# Mutating an antibody Fv against aryl-sulfate sulfotransferase

The target is aryl-sulfate sulfotransferase from an unclassified Hyphomicrobium.

Target sequence: MAKSAVTRPIKRSFSIGGHRTSISLEADFWSALKEVAARERLPLAKLVATIDQSRGEAGLSSAVRIWLLKYFQDRAPNSKA

Starting design, numbered sequentially along each chain: VH: QVQLKESGPGLVAPSQSLSITCTVSGFSVTDPEDNWVRQPPGKGLEWLGMIDSDGKTGYNSALKSRLSISKDNSKSQVFLKMNSLHTDDTARYYCARTVSWSYVYWGQGTTLTVSS VL: DIQMTQSPASLSASVGETVTITCRASGNIYKRLAWYQQKQGKSPQLLVYYAVLLADGVPSRFSGSGSGTQYSLKINSLQPEDFGSYYCQHYDRTPYTFGGGTKLEIK

A model of the two together, with the target as the first chain:
């Protein structure tokens, strides 16, 4: 569909623990990440750092997408209106 | 930078009321939450309650009937009131300010002794 | 209310050892957990927030981990200045209860 062909990852760089780290996420994932940072009252870079610490072998961009999915799944009501 | 200082009566008789004032200096631009925590001699930390930037409060469930937390933003002061004191309320009382939980600033604490 | 069960209550270790302190929450706290160090006669100091993030100025030998109801603080290569008491606290929703504490003594 046209939306998947138009949606391109946007690259942003962060300083995490004294190291430069870059991630590339689609706009919807950037919006979701910023929303979670606001909910948890964390700076965006600190939120990314928590994900980076737990990602294992996954690439950081992929780890962020999966983490966001789990974040919202854990907080979703069992029944949706 | 952010500094907190508790001041209170030191010694109070049982059944009386406690009032402790936390004076906050130094600066924060984020929505701070101010907490009260006590520590009886030789024992652990016990959370008493909090007040957020909107004035919303939360209290320790076992103590809430005796607690009241308020603030005066014009004086940068936060107040703890506790009624019907018992000797078990003897403790060091701290105020602590959280700023997005990435920063938690503690006062030095003030000792309350409840004794006849 | 969420209860925090912290263990061990006390622990002795030698300089250079690695120690782990645990906290179990009676319900999900979604990583909204802080760790504090309190040295004798001093106010507590924040070590870790959001279960895993080090507060500014905290040495990297400290690390936090966990999610859901199970959380840990690990101190690698224990130093003489690390002795004292350690507390967990959740901040998911009030009351923001503390764990019972762990007294860490250096042999």
């Amino acid at each position: 569909m046209a939306k998947s062909a138009v949606t391109r990852p946007i690259k942003r760089s962060f300083s995490i623990g004294g190291h430069r780290t870059s991630i590339s996420l689609e706009a919807d994932f950037w919006s979701a990440l910023k929303e979670v940072a606001a909910r948890e009252r964390l700076p965006l870079a600190k939120l990314v750092a928590t994900i980076d610490q737990s990602r294992g072998e996954a690439g950081l961009s992929s780890a962020v997408r999966i983490w966001l999915l789990k974040y919202f799944q854990d907080r979703a009501p069992n029944s949706k209106a | 930078q952010v500094q907190l200082k508790e001041s209170g009566p030191g010694l109070v008789a049982p059944s009386q009321s406690l009032s402790i004032t936390c004076t906050v200096s130094g600066f924060s631009v984020t929505d701070p939450e101010d907490n009260w925590v006590r520590q009886p001699p030789g024992k652990g930390l016990e959370w008493l309650g909090m007040i957020d930037s909107d004035g919303k409060t939360g209290y320790n469930s076992a103590l809430k009937s005796r607690l009241s937390i308020s603030k005066d933003n014009s004086k940068s002061q936060v107040f703890l009131k506790m009624n019907s004191l018992h000797t078990d309320d003897t403790a060091r009382y701290y105020c602590a300010r959280t700023v997005s939980w990435s920063y938690v600033y503690w006062g030095q604490g003030t000792t309350l002794t409840v004794s006849s | 209310d969420i209860q925090m069960t912290q263990s061990p209550a006390s622990l002795s270790a030698s300089v250079g050892e690695t120690v782990t302190i645990t906290c179990r929450a009676s319900g999900n706290i979604y990583k909204r957990l802080a760790w504090y160090q309190q040295k004798q006669g001093k106010s507590p100091q924040l070590l870790v927030y959001y279960a895993v993030l080090l507060a500014d100025g905290v040495p990297s030998r400290f690390s936090g981990s966990g999610s859901g109801t199970q959380y840990s603080l690990k101190i690698n290569s224990l130093q003489p200045e690390d002795f004292g008491s350690y507390y967990c606290q959740h901040y998911d929703r009030t009351p923001y209860t503390f764990g019972g504490g762990t007294k860490l003594e250096i042999k």

Every structure here is computed, not measured, and so is every verdict on whether a mutation strengthens, weakens or maintains binding.

## VH Ser100Glu

What does an acidic side chain do in CDR-H3? The mutant ranks worse than the starting design. Neither can be placed reliably on the target, so no contact explains the difference.

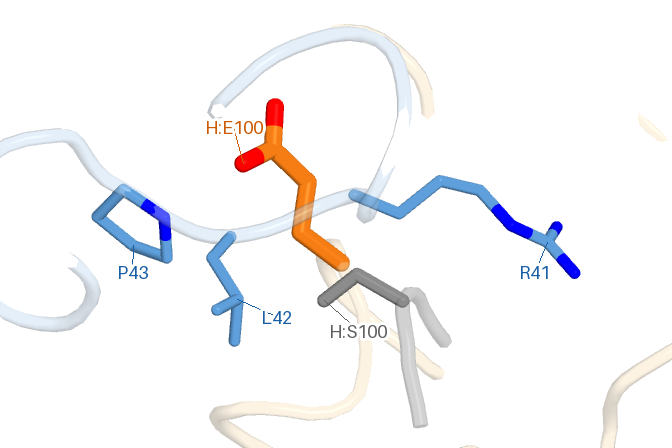
VH Ser100Glu is shown with the old side chain in gray, the new one in orange, and target Arg41, Leu42 and Pro43 in blue. These views use one predicted model apiece and draw its polar contacts as dashes; some don't hold up in repeat predictions, and the text doesn't count them.

## VL Tyr49Leu + Leu53Phe

Does it help to remove a framework aromatic ring and add one in CDR-L2? This pair is inferior by the score. The binding mode stays uncertain, leaving the role of either ring unclear.

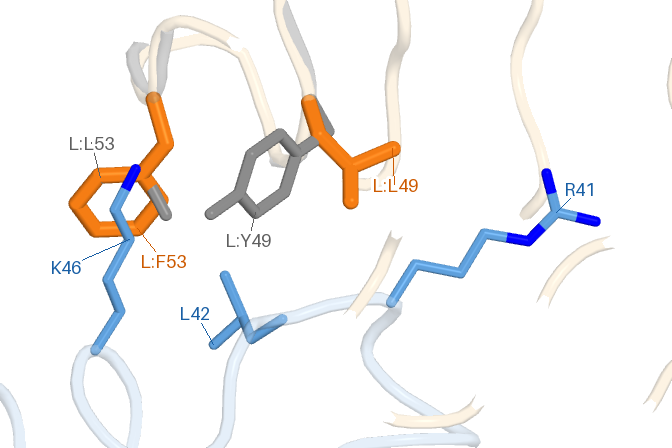
VL Tyr49Leu + Leu53Phe appears with target Arg41, Leu42 and Lys46, the old binder overlaid on the new pose.

## VH Asp31Gln + Ser100Ala, VL Tyr49Ala + Asp56Leu

What if two negative charges go and two other side chains shrink to alanine? The combination is predicted to be damaging. No dependable interface emerges to show why.

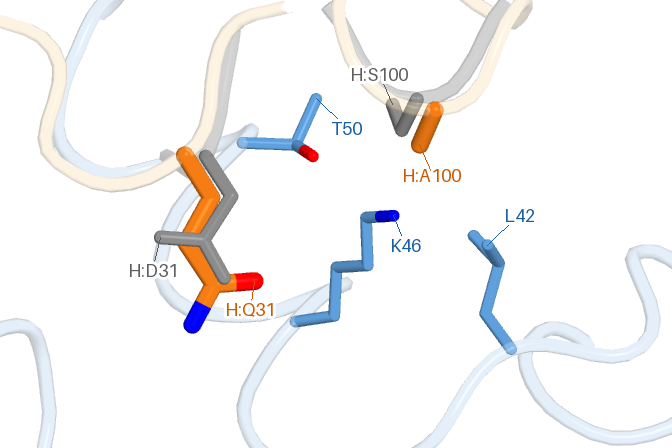
VH Asp31Gln + Ser100Ala appears with target Leu42, Lys46 and Thr50, the old binder overlaid on the new pose.

## VL Tyr30Ser + Arg32Met

How does the design fare when CDR-L1 gives up a ring and a positive charge? It ranks worse, and its position on the target remains unresolved.

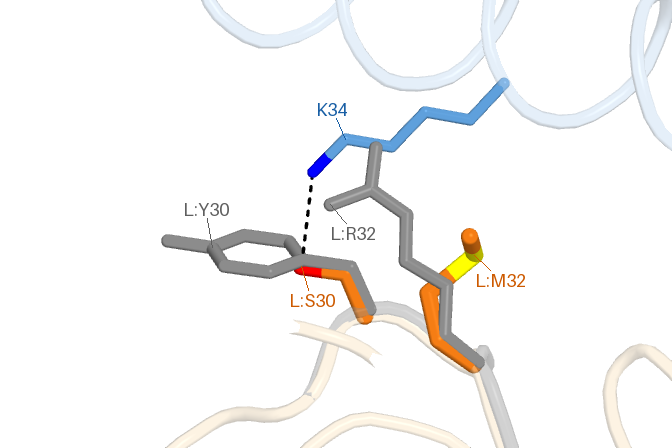
VL Tyr30Ser + Arg32Met appears with target Lys34, the old binder overlaid on the new pose.

## VL Tyr30Lys

Would a flexible, positive lysine suit the place of that same tyrosine? By the score it is inferior, again without a trustworthy structure to interpret.

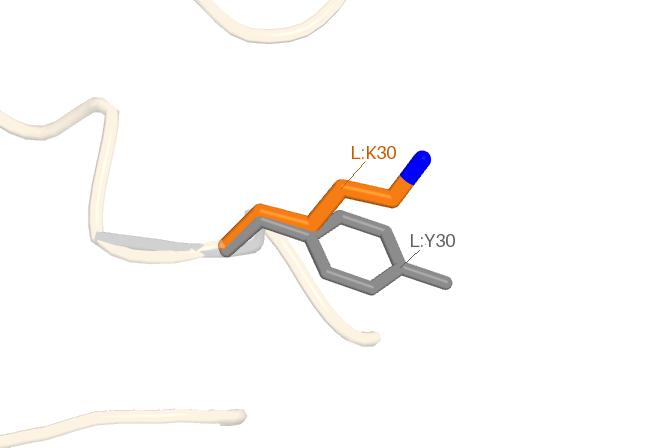
VL Tyr30Lys is shown with the old binder overlaid on the new pose and no target residue close enough to draw.

## VL Tyr50Arg

What happens when arginine replaces the tyrosine in CDR-L2? The mutation is predicted to be damaging. The docking is still too uncertain to supply a reason, and the starting design remains the best design so far.

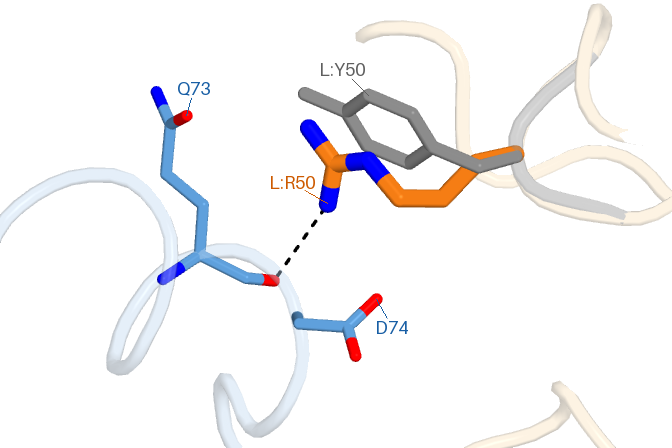
VL Tyr50Arg appears with target Gln73 and Asp74, the old binder overlaid on the new pose.

## VH Trp101Met + Tyr103Ser, VL Leu53Asn + Tyr96Leu

What follows from removing three aromatics from CDR-H3 and CDR-L3 while making CDR-L2 more polar? This mutant ranks worse. It finds no definite site, and the four effects cannot be separated.

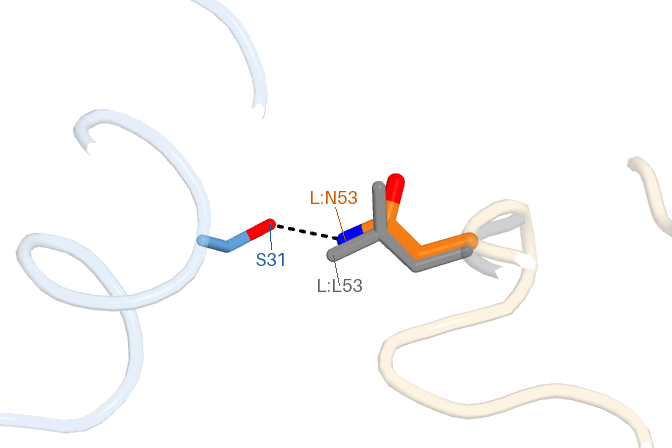
VL Leu53Asn appears with target Ser31, the old binder overlaid on the new pose.

## VH Trp101Arg, VL Arg93Asn

What if CDR-H3 gains an arginine and CDR-L3 loses one? The mutant ranks better, and both mutations are carried forward.

A credible interface now appears. VH Arg101 lies against target Arg41, and their backbones share a hydrogen bond. This brings two positive charges close, a cost that the packing and hydrogen bond may offset. VL Asn93 has no lasting contact with the target. The structure thus points toward VH Arg101, but neither mutation is tested alone.

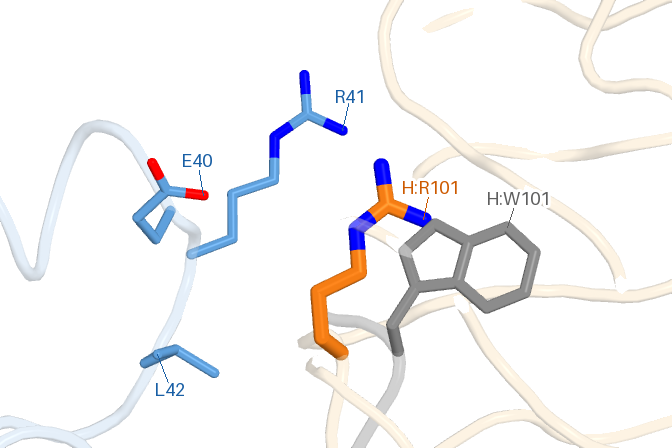
VH Trp101Arg is shown with target Glu40, Arg41 and Leu42.

## VH Ser102Ala, VL Tyr30Gly + Lys31Leu + Thr94Pro

How do alanine, glycine, leucine and proline serve in place of four residues with polar groups? The result is superior by the score and becomes the best design so far.

Glycine at VL 30 gives up the tyrosine's packing against target Arg75. VL Leu31 grazes target Thr50 and Trp67, where lysine had no stable contact, and the unchanged VL Val52 gains packing against target Gln53. VH Ala102 loses the serine's faint contact with target Pro43, while VL 94 has no steady partner before or after. A smaller, less charged CDR-L1 may let VL settle against the target's helices, though the credit belongs to the set.

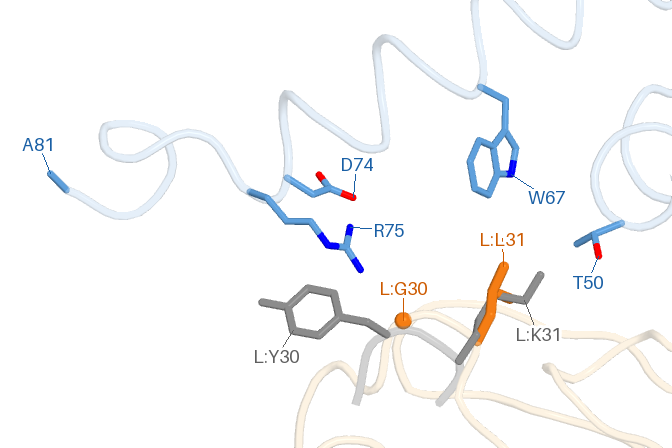
VL Tyr30Gly + Lys31Leu is shown with target Thr50, Trp67, Asp74, Arg75 and Ala81.

## VH Ser100Ile, VL Gly30Ser + Tyr49Arg + Leu53Pro

What comes of placing arginine and proline around CDR-L2 while enlarging two small residues elsewhere? The mutant ranks far worse and is set aside.

It no longer docks reliably. Beforehand, VL Tyr49 rests on target Leu42 and VL Leu53 on target Lys46 and Ala49, whereas VH Ser100 only brushes target Arg41 and VL Gly30 has no regular contact. A charge beside a leucine, or a proline constraining the loop, could plausibly upset that packing.

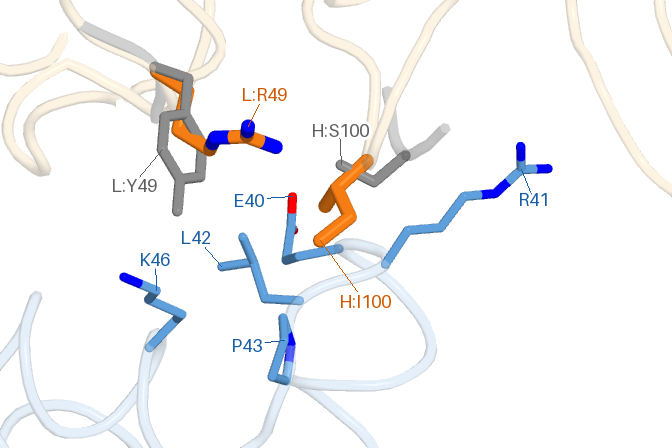
VH Ser100Ile and VL Tyr49Arg are overlaid on the earlier pose, with target Glu40, Arg41, Leu42, Pro43 and Lys46.

## VH Val29Asp

Does aspartate suit this valine position in CDR-H1? It is predicted to be damaging, so valine stays. Neither residue consistently touches the target, and the contacts offer no explanation. The charge might disturb the loop's own packing.

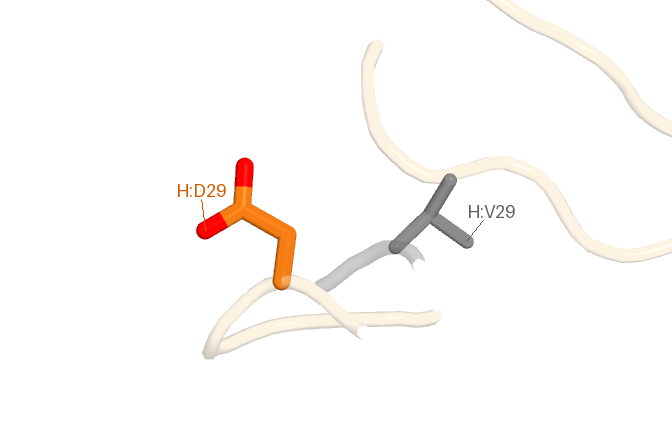
VH Val29Asp is shown with no target residue close enough to draw.

## VH Ser100Leu, VL Gly30Asn + Leu31Ile + Tyr50Leu

What if leucines enter CDR-H3 and CDR-L2 while CDR-L1 is reshaped? By the score, the mutant is far inferior to the best design so far.

The defined binding mode disappears. Of the replaced residues, VL Tyr50 is the most engaged, lying against target Glu40, Leu42 and Thr50, while the others touch lightly at most. Leucine is hydrophobic but lacks the ring's broad, flat face, which makes that mutation a likely but unproven cause.

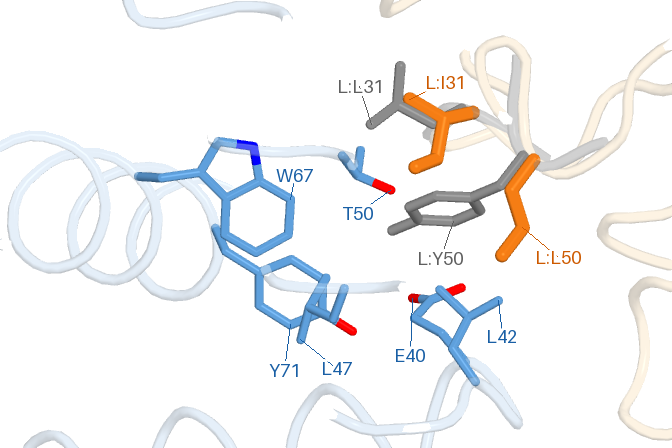
VL Leu31Ile + Tyr50Leu is overlaid on the earlier pose, with target Glu40, Leu42, Leu47, Thr50, Trp67 and Tyr71.

## VL Leu31Arg + Val52Tyr

How do larger, more polar side chains fare at these two aliphatic positions? They are predicted to be severely damaging and are not kept.

VL Val52 fits against target Thr50 and Gln53, with a backbone hydrogen bond to the latter, and VL Leu31 skims target Thr50 and Trp67. The mutant has no convincing placement. There may be too little room against the helices for tyrosine, arginine or both.

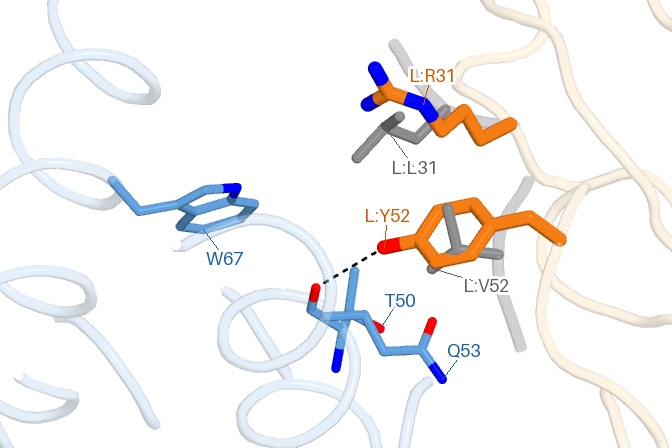
VL Leu31Arg + Val52Tyr is shown with target Thr50, Gln53 and Trp67.

## VH Asp31Ser, VL Gly30Gln + Leu31Glu + Leu53Gln

What is the effect of making VL more polar and taking an acid out of CDR-H1? This mutant ranks far worse than the best design so far.

Its position becomes uncertain. It replaces VL Leu53, which sits against target Lys46 and Ala49, and VL Leu31, which lightly meets target Thr50 and Trp67. It also removes the negative charge of VH Asp31 from the edge of target Arg41. Lost hydrophobic surface and lost charge pairing could both contribute.

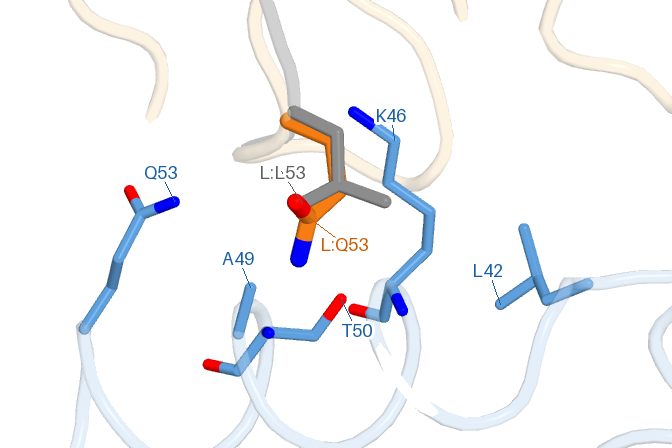
VL Leu53Gln is overlaid on the earlier pose, with target Leu42, Lys46, Ala49, Thr50 and Gln53.

## VH Tyr103Leu

Does exchanging this CDR-H3 tyrosine for leucine matter? The mutation is predicted to be advantageous and is carried forward. Neither side chain holds a contact with the target, so any benefit is presumably indirect, perhaps through the shape of the loop.

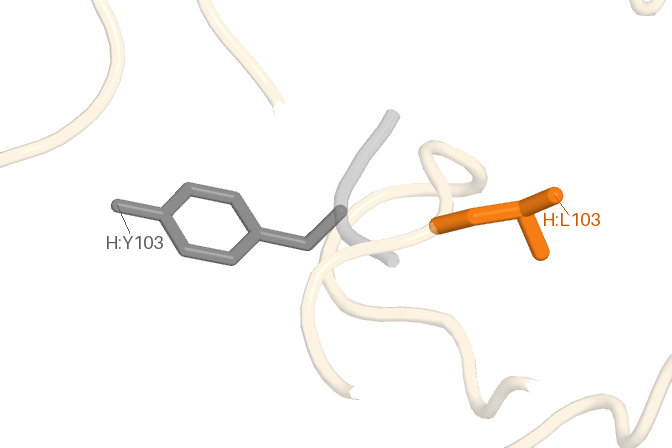
VH Tyr103Leu is shown with the old binder overlaid on the new pose and no target residue close enough to draw.

## VH Ser100Glu

What does glutamate at VH 100 do in the present background? Here it ranks better and joins the best design so far.

The serine, by this stage, hydrogen-bonds to the backbone of target Arg41. The longer glutamate instead lies along target Pro43 and Lys46 and forms a salt bridge with the lysine. VL Tyr49 trades its packing against target Leu42 for a hydrogen bond to that same lysine, which VL Leu53 no longer leans on.

The identical mutation ranks worse in the starting design. Glutamate probably pays off only once the rest of the binder holds it near a positive partner.

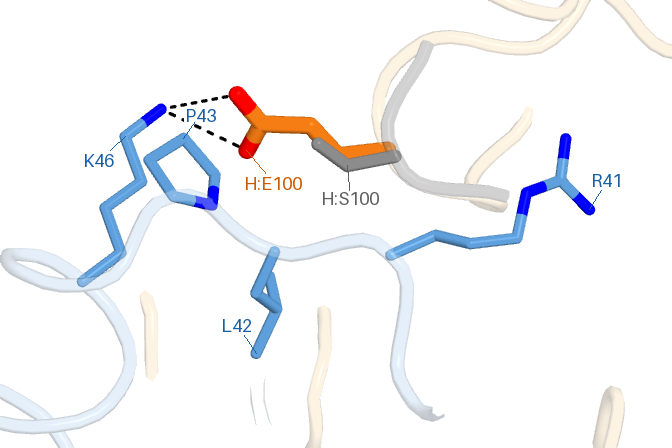
VH Ser100Glu is shown with target Arg41, Leu42, Pro43 and Lys46.

## VH Thr98Ile + Glu100Ser

What if serine returns, together with an isoleucine nearby in CDR-H3? The pair is far inferior by the score and is dropped.

Target Lys46 loses both the salt bridge and the hydrogen bond from VL Tyr49. VH Ser100 merely grazes target Arg41, as does VH Ile98, where threonine had no stable contact. VL Arg32, Tyr49 and Leu53 gain packing against target Glu40, Leu42 and Lys46 respectively, apparently without making up the loss. This supports the value of the glutamate, although the isoleucine may add its own penalty.

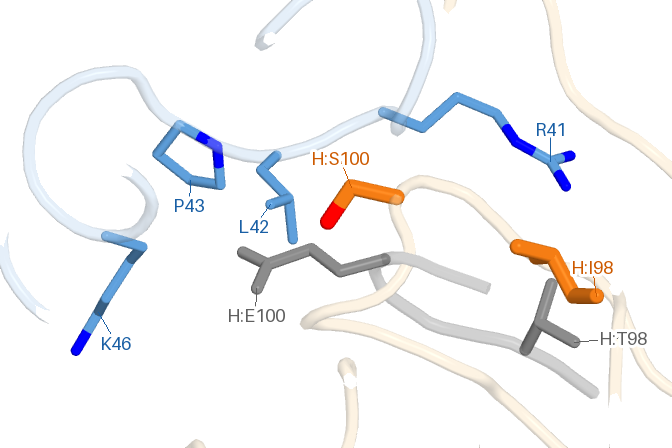
VH Thr98Ile + Glu100Ser is shown with target Arg41, Leu42, Pro43 and Lys46.

## The mutations carried forward

The best design overall carries VH Ser100Glu + Trp101Arg + Ser102Ala + Tyr103Leu and VL Tyr30Gly + Lys31Leu + Arg93Asn + Thr94Pro. It ranks far better than the start, and its interface is predicted with confidence.

Final design: VH: QVQLKESGPGLVAPSQSLSITCTVSGFSVTDPEDNWVRQPPGKGLEWLGMIDSDGKTGYNSALKSRLSISKDNSKSQVFLKMNSLHTDDTARYYCARTVERALVYWGQGTTLTVSS VL: DIQMTQSPASLSASVGETVTITCRASGNIGLRLAWYQQKQGKSPQLLVYYAVLLADGVPSRFSGSGSGTQYSLKINSLQPEDFGSYYCQHYDNPPYTFGGGTKLEIK

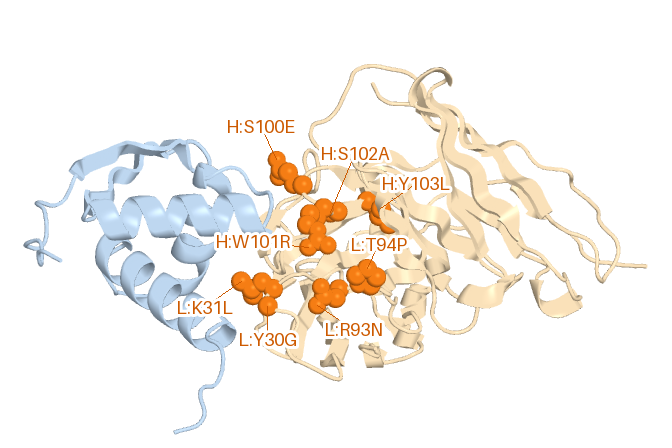
The whole final complex is shown with the target in pale blue, the binder in pale orange, and side chains that differ from the start as orange spheres.

## What this target wants from a binder

The predictions favor acidic VH residues facing the target's basic ones: Asp31 and Glu33 form salt bridges with target Arg41, and Glu100 with target Lys46, which also hydrogen-bonds to VL Tyr49. VL Arg32 pairs with target Glu40. Nearby like charges seem tolerable in this setting, since VH Arg101 rests against target Arg41 and VL Arg32 lies near target Arg75.

For packing, the favored design has an aromatic ring at VL 50 across target Glu40, Leu42 and Thr50, and a compact valine at VL 52 against target Thr50 and Gln53. Leucine is preferred to tyrosine at VH 103 despite making no steady contact.

The predictions disfavor aspartate at VH 29. With less certainty about individual causes, they also disfavor combinations that replace VL Tyr49 or Tyr50, enlarge VL Val52, put a charge back at VL 31, exchange VL Leu53 for proline or glutamine, or remove VH Glu100 once it reaches target Lys46.